# Tuning a nanobody against the zinc ribbon protein FmdB

A tryptophan sits in a loop of our target, a bacterial FmdB zinc ribbon domain-containing regulatory protein, at a site that also includes helices and strands. The binder is a 125-residue nanobody.

Target sequence: MPKIYEYKCDICGFDLPEGWGGCMYVEDDNGKRITCDHPCEGEAIGNVLGKNPSKELLKKRVGFNSDCICLDCLHQFKADLSSKGLKDKDKRECPKCKSEKVKTISELVNKPCPKCHKGTIKEIETGIWT

Starting nanobody: QVQLVESGGGLVQAGGSLRLSCAASGRTHRLSEMGWFRQAPGKEREFVAAINWIGGSTYYADSVKGRFTISRDNAKNTVYLQMNSLKPEDTAVYYCAASPYSLDGILDDVLVRYWGQGTQVTVSS

Modelled complex:
Amino acid sequence: MPKIYEYKCDICGFDLPEGWGGCMYVEDDNGKRITCDHPCEGEAIGNVLGKNPSKELLKKRVGFNSDCICLDCLHQFKADLSSKGLKDKDKRECPKCKSEKVKTISELVNKPCPKCHKGTIKEIETGIWT
Amino acid sequence: QVQLVESGGGLVQAGGSLRLSCAASGRTHRLSEMGWFRQAPGKEREFVAAINWIGGSTYYADSVKGRFTISRDNAKNTVYLQMNSLKPEDTAVYYCAASPYSLDGILDDVLVRYWGQGTQVTVSS
Repeated sequence: MPKIYEYKCDICGFDLPEGWGGCMYVEDDNGKRITCDHPCEGEAIGNVLGKNPSKELLKKRVGFNSDCICLDCLHQFKADLSSKGLKDKDKRECPKCKSEKVKTISELVNKPCPKCHKGTIKEIETGIWT
Repeated sequence: QVQLVESGGGLVQAGGSLRLSCAASGRTHRLSEMGWFRQAPGKEREFVAAINWIGGSTYYADSVKGRFTISRDNAKNTVYLQMNSLKPEDTAVYYCAASPYSLDGILDDVLVRYWGQGTQVTVSS
């Protein structure tokens, strides 16, 4: 099983969701996002898109729901932002307060803590295997 | 980030064998799958073999099943491709590939995160 990561401020202990920074998804024919659980992403994609999906279909239907935080209200949510090799499929906007000051966990690692502004968000490898 | 370095390519006669190596360095702890693709002149890059880093499952293209074997050395962050019974049709640039995702046969540029520079394999008749 892959290692799980913790994301915490090194001073105030402010937590972001543990895991991989988000989860891959695949859209079905109705546009519904079906979560591709780690470490079974390929199987989940195949179950929805069938065998040997085209590259065009993969680009259209596969994305990554990043763990995100609003810098203004600290609301935490998932959105398809900053996917590797893919365009952002979601608007960079907080669903609660509509602020555009949204960051993914990946963008926050080694950056100032959004809560206390004194510490740094650290990625911490856990000993827990899934 | 992650860097991938291939080695072991070269010229070999048909029926011969060759072993490719790919060493991963950098932030390798997030990798879940590694594998090999190849590209012959004038053709699209095609999947060859992959190994899931987590469960150890292996995947092969039909054209290489029974001839090629992928394996890994976790201590060295290295994957190997043992290529036996080589044919002229196996002539290509072989690319190491790696992904943070557990994919069924690491797909092309949509889902593969890291690529090596490639190593030439030439099989003479």

Every structure and binding change here comes from a model's prediction, and none from measurement. Numbering is sequential along each chain, with no antibody scheme, and residues belong to the nanobody unless assigned to the target.

Initially, CDR1 meets target Tyr5, Trp20, His38 and Glu123, while CDR2 touches the target's N-terminus. CDR3 lies against target Met24, Phe64 and the helices bearing Glu41 and Lys55. Each step mutates the current lead, the best design so far, and is compared with it.

## Step 1: S102P+L107W

Problem: Is S102P+L107W tolerated without loss of affinity?

Solution: No, predicted affinity falls, and the starting design stays. In CDR3, Ser102 hydrogen-bonds to target Pro39, Glu41 and Gly42, largely through its backbone, while Leu107 has no stable contact. The variant cannot be placed confidently. Proline lacks a backbone NH and may disrupt those bonds, though the bulky tryptophan could also be responsible.

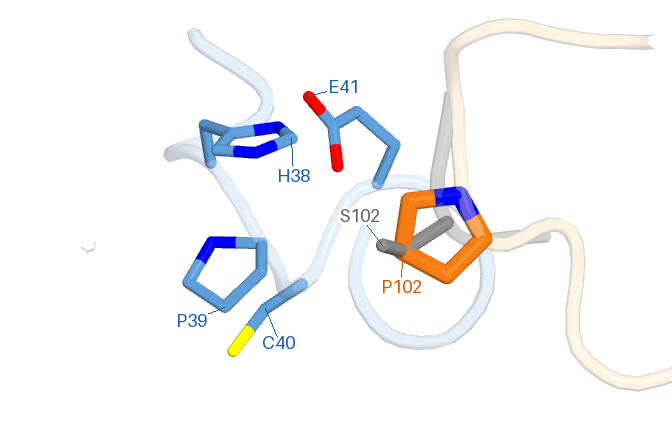
S102P beside target His38, Pro39, Cys40 and Glu41, with the old side chain gray, the new one orange and the target's residues blue. In every panel, a dashed line is a polar contact in that particular model; the text goes by what most predictions agree on, which may be fewer bonds.

## Step 2: P100V+R113I

Problem: Would dropping P100V+R113I mean missing a better binder?

Solution: No, it is predicted to bind about the same, so the current lead stands. Valine, like Pro100, only grazes target His38. Ile113 loosens arginine's contact with target Lys84, and Arg30 loses its hydrogen bond to the backbone of target Trp20. These contacts seem to matter little here.

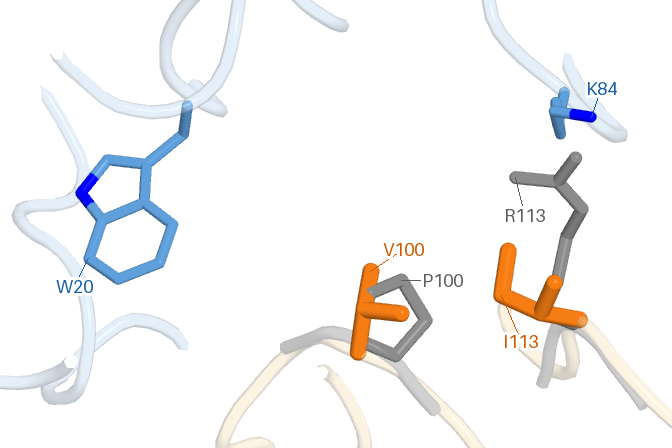
R113I and P100V, with target Trp20 and Lys84.

## Step 3: Y101F+S102G+R113Q

Problem: Would Y101F+S102G+R113Q help or hurt the interaction?

Solution: It is predicted to help, and becomes the current lead. Phe101 packs against target Met24, Glu41 and Phe64 just as tyrosine does, so the hydroxyl looks dispensable. Gly102 gives up target Pro39 but keeps the backbone bonds to target Glu41 and Gly42. Gln113 leaves target Lys84, and Val110 gains contact with target Lys55. Glycine may let the loop settle more easily, but no mutation can be credited alone.

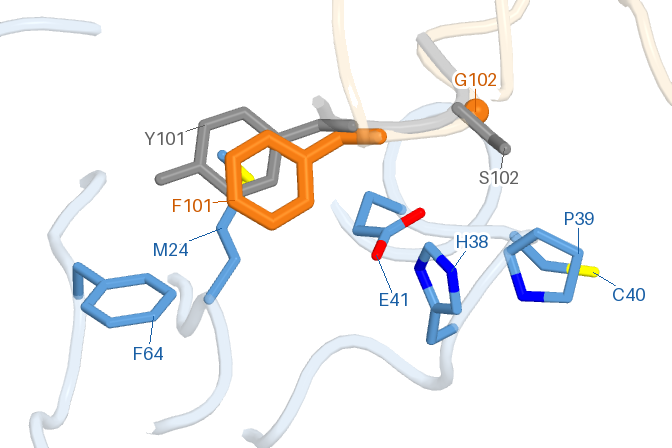
S102G and Y101F, with target Met24, Pro39, Glu41 and Phe64.

## Step 4: G102D+L111V

Problem: What does G102D+L111V do to binding?

Solution: It impairs modelled binding and is set aside. Asp102 keeps the backbone bonds and touches target Pro39, but brings a negative charge near target Glu41. The shorter Val111 trades target Leu58 and Val62 for target Met24. Asp108 also loses its salt bridge to target Lys55, and new packing by Leu103 and Ile106 apparently fails to compensate.

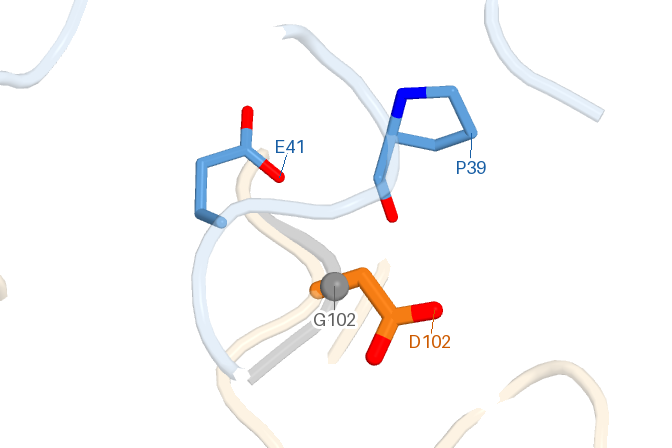
G102D, with target Pro39 and Glu41.

## Step 5: R30Q+L103I

Problem: Can the nanobody take R30Q+L103I without losing affinity?

Solution: No, computed affinity drops, and neither mutation is kept. Arg30 in CDR1 rests on target Tyr5 and forms a salt bridge with target Glu123, whereas the shorter, neutral glutamine merely brushes both. Position 103 remains marginal, and Leu111 slips off target Leu58. The missing charge pair is a plausible cause.

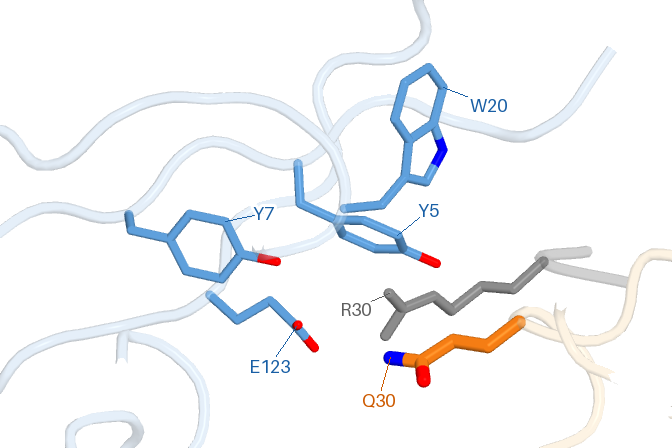
R30Q, with target Tyr5, Tyr7, Trp20 and Glu123.

## Step 6: I54V+L103I+I106L

Problem: I'm tempted to drop I54V+L103I+I106L. Would I miss a better binder?

Solution: No, drop it; predicted binding declines. In CDR2, position 54 switches from target Trp129 to target Met1, while Ile103 stays peripheral. Ile106 packs against target Gly42 and Ile45, but leucine there makes no lasting contact. Gln113 reaches target Lys84 as Leu111 loses target Leu58. Poorer hydrophobic packing on the helices may explain the decline.

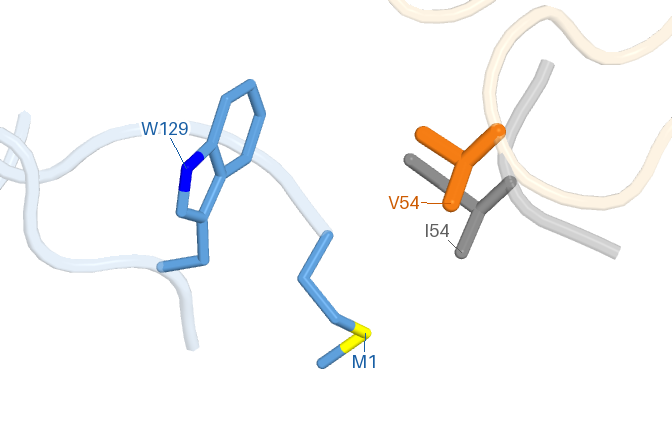
I54V, with target Met1 and Trp129.

## Step 7: I106E+D108N

Problem: Does I106E+D108N help or hurt?

Solution: It hurts badly in the prediction and is discarded. Glu106 abandons target Gly42 and Ile45, a nonpolar surface ill suited to a charge. Asn108 still touches target Leu58 but cannot form aspartate's salt bridge with target Lys55. Gly102 also loses its bond to target Gly42, and Leu111 its hold on target Leu58, suggesting a wider loosening of CDR3.

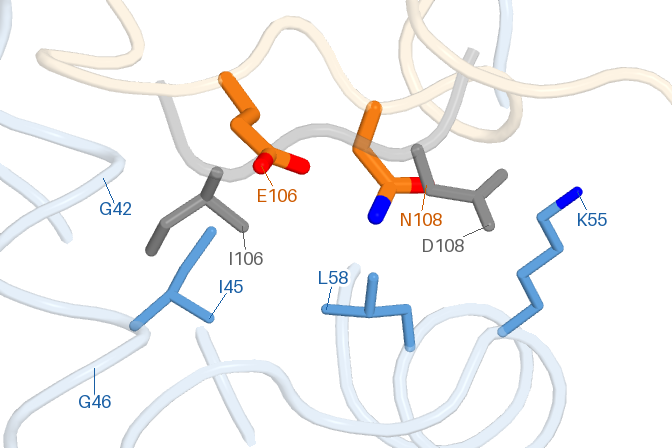
D108N and I106E, with target Gly42, Ile45, Lys55 and Leu58.

## Step 8: S32Y+L103F

Problem: How does S32Y+L103F affect binding?

Solution: It enhances predicted binding and becomes the current lead. Ser32 only skims target His38 and Pro39, whereas tyrosine packs against both and against target Pro2. Likewise, phenylalanine turns Leu103's glancing contact into packing on target Met24, Glu41 and Ile45. Both rings plausibly cover surface that smaller side chains leave open, though their shares are unresolved.

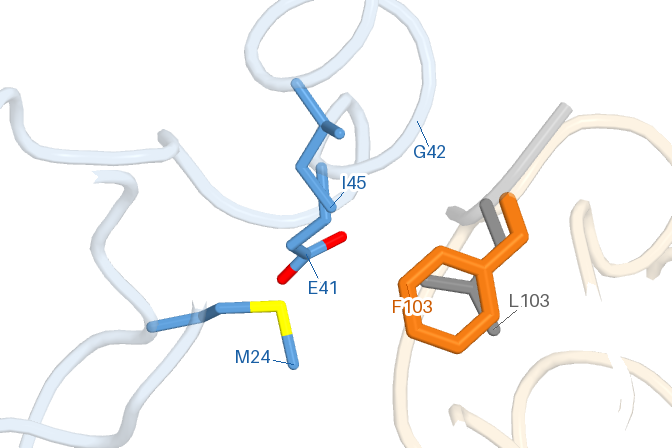
L103F, with target Met24, Glu41, Gly42 and Ile45.

## Step 9: F101L+G102E

Problem: Is F101L+G102E tolerated?

Solution: No, predicted affinity falls sharply, and the current lead stays. With no reliable pose, we can only reason from the old contacts. Leucine may cover target Met24 and Phe64 less well than a flat ring, and glutamate puts a like charge beside target Glu41.

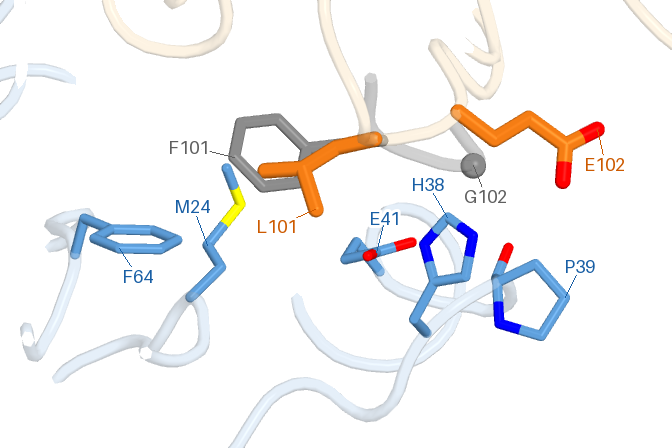
F101L and G102E, with target Met24, Pro39, Glu41 and Phe64.

## Step 10: F101D+D109S

Problem: Would leaving out F101D+D109S cost us a better binder?

Solution: No, leave it out; modelled binding is far weaker, and the pose is uncertain. Aspartate replaces the ring on target Met24 and Phe64 with a small charged group, while serine removes Asp109's salt bridge to target Lys55. Either change could be costly.

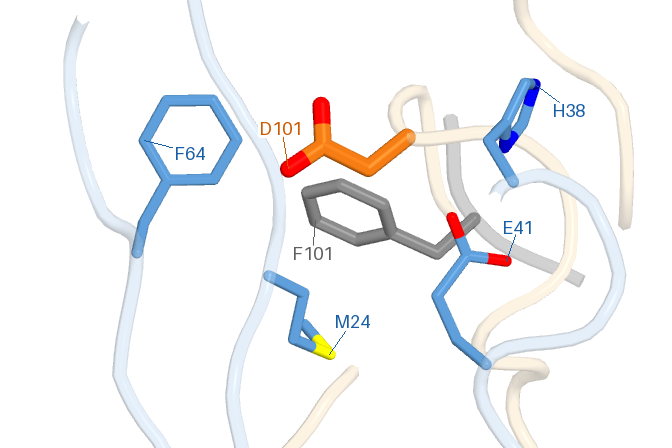
F101D laid onto the earlier design's pose, with target Met24, His38, Glu41 and Phe64.

## Step 11: Y32F+L111W

Problem: Would Y32F+L111W help or hurt the interaction?

Solution: It is expected to hurt greatly and is not kept. Phe32 retains target Pro39 but loses target Pro2 and His38. Trp111 leaves target Leu58 and spreads over target Met24, Val62, Gly63, Phe64 and Leu86. The pose shifts: Glu44 pairs with target Lys55, but His29, Arg30 and Phe103 lose contacts with target Tyr5, Trp20 and Glu41, respectively. The large ring may win local packing by displacing the rest of the nanobody.

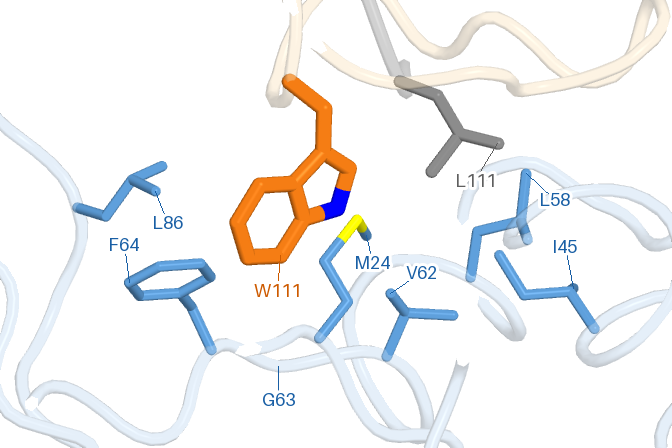
L111W, with target Met24, Leu58, Val62, Phe64 and Leu86.

## Step 12: H29M+D109Y+V110Q

Problem: What does H29M+D109Y+V110Q do to binding?

Solution: It severely impairs predicted binding and is rejected. No dependable pose emerges, so the reasons are inferred. Methionine is poorly equipped to replace His29's hydrogen bond to target Tyr5, and Tyr109 lacks the charge to pair with target Lys55. Polar glutamine displaces a valine nestled among target Lys55, Leu58 and Lys59.

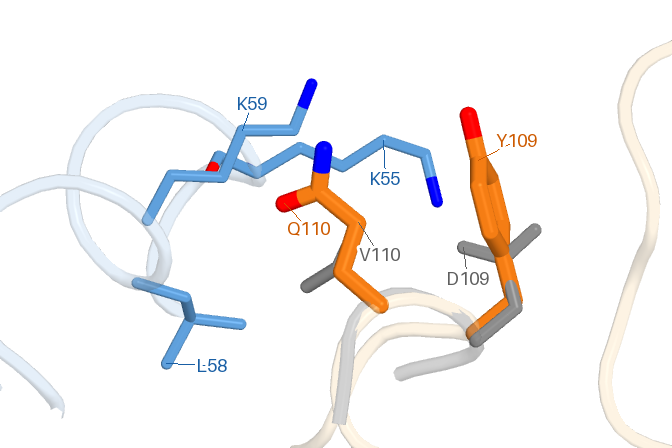
V110Q and D109Y laid onto the earlier design's pose, with target Lys55, Leu58 and Lys59.

## Step 13: H29N+F103L

Problem: Is H29N+F103L tolerated without loss of affinity?

Solution: Yes, predicted affinity is about unchanged, though the current lead stays. Asn29 keeps the hydrogen bond to target Tyr5 without histidine's packing. Leu103 holds target Met24 but releases target Glu41 and Ile45. This reversal at 103 hints that Tyr32 supplies much of the gain in step 8, unless Asn29 masks a loss.

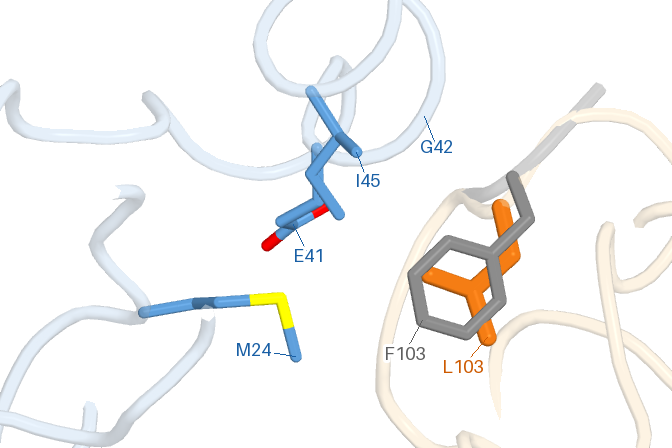
F103L, with target Met24, Glu41, Gly42 and Ile45.

## Step 14: F103R+V110I

Problem: If I drop F103R+V110I, do I miss a better binder?

Solution: No, drop it; computed binding declines steeply, with no trustworthy pose. Arginine might seem a partner for target Glu41, but position 103 also faces the nonpolar target Met24 and Ile45. Isoleucine's extra carbon could also crowd target Leu58.

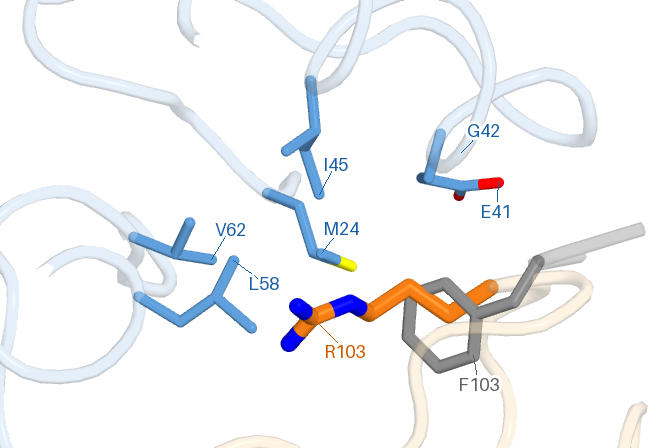
F103R, with target Met24, Glu41, Ile45 and Leu58.

## Step 15: F101L+D109T+L111W

Problem: Does F101L+D109T+L111W help or hurt?

Solution: It hurts heavily in the model and is discarded. The variant has no convincing placement. It removes the ring on target Phe64 and a charge paired with target Lys55, and adds bulk at target Leu58 and Val62. All three positions feature in earlier losses, so blame cannot be assigned.

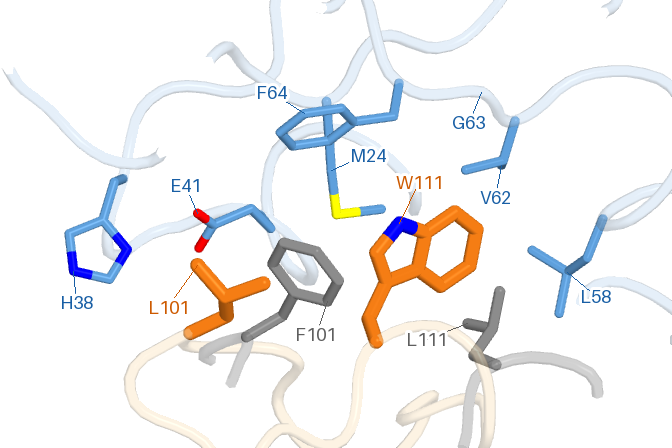
F101L and L111W, with target Met24, Leu58, Val62 and Phe64.

## Step 16: F103L+L111P

Problem: How does F103L+L111P affect binding?

Solution: It greatly weakens predicted binding, leaving the pose unresolved and the current lead in place. Since F103L is tolerated in step 13, proline is the likelier cause. It probably cannot reach target Leu58 and Val62 as Leu111 does, and it may distort the loop.

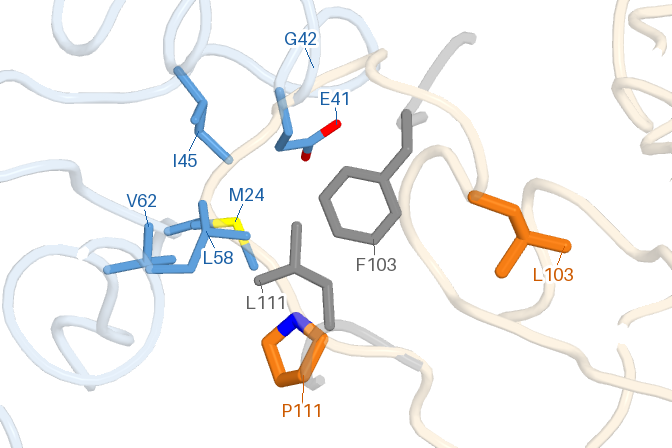
F103L and L111P laid onto the earlier design's pose, with target Met24, Ile45, Leu58 and Val62.

## Step 17: W53L+I54S

Problem: Is W53L+I54S tolerated?

Solution: Yes, and predicted affinity even improves, making this the current lead. Neither tryptophan nor leucine at 53 engages the target consistently, and Ser54 gives up isoleucine's contact with target Met1. The contacts do not explain the gain from this smaller pair in CDR2.

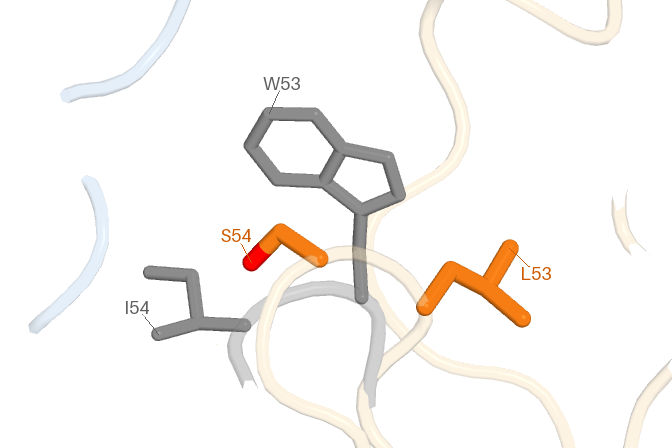
I54S and W53L, with the old binder laid onto the new pose and no target residue close enough to draw.

## Step 18: Y32S+D109E+Y114L

Problem: Would dropping Y32S+D109E+Y114L mean missing a better binder?

Solution: No, predicted binding is much poorer, so it goes. Ser32 only skims target His38 and Pro39, where tyrosine packs. Glu109 touches target Lys55 without the salt bridge, suggesting that length matters as well as charge. Leu114 loses tyrosine's contact with target Lys84. New polar contacts from His29, Glu44 and Gln113 apparently cannot offset these losses.

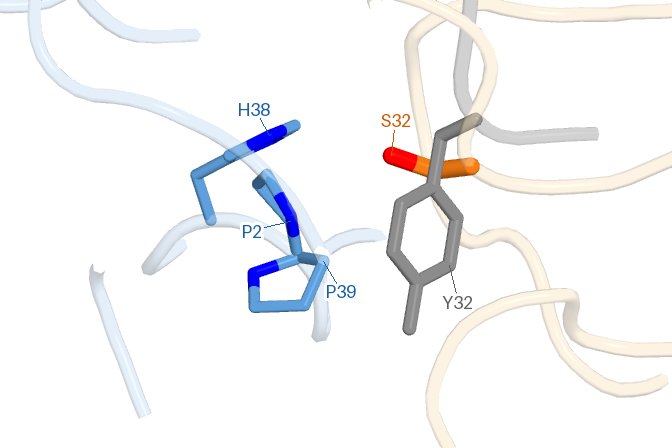
Y32S, with target Pro2, His38 and Pro39.

## The resulting design

The best design overall comes from step 17 and carries S32Y+W53L+I54S+Y101F+S102G+L103F+R113Q. It is predicted to bind far better than the start, with moderate confidence in the modelled interface.

Final nanobody: QVQLVESGGGLVQAGGSLRLSCAASGRTHRLYEMGWFRQAPGKEREFVAAINLSGGSTYYADSVKGRFTISRDNAKNTVYLQMNSLKPEDTAVYYCAASPFGFDGILDDVLVQYWGQGTQVTVSS

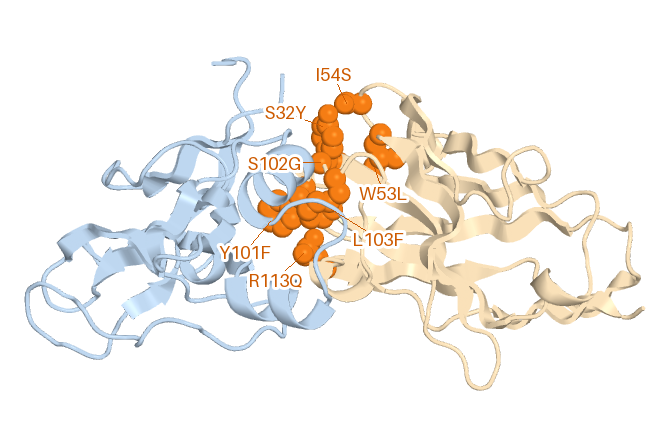
The whole final complex, with the target pale blue, the binder pale orange and side chains that differ from the start as orange spheres.

## What this target wants from a binder

In CDR3, the predictions favor an aromatic ring at 101 against target Met24 and Phe64, glycine at 102 bonding through its backbone to target Glu41 and Gly42, and phenylalanine or leucine at 103. They favor keeping Ile106, both Asp108 and Asp109 for target Lys55, and the modestly sized hydrophobes Val110 and Leu111 around target Leu58.

In CDR1, they favor Arg30 for target Glu123, histidine or asparagine at 29 to hydrogen-bond with target Tyr5, and Tyr32 over target His38 and Pro39. CDR2 accepts smaller side chains at 53 and 54, and position 113 appears permissive.

The predictions argue against charges at 101, 102, 103 and 106, proline at 102 or 111, tryptophan at 111, and replacing either aspartate that pairs with target Lys55. Because the mutations come in groups, each single-position preference remains an inference.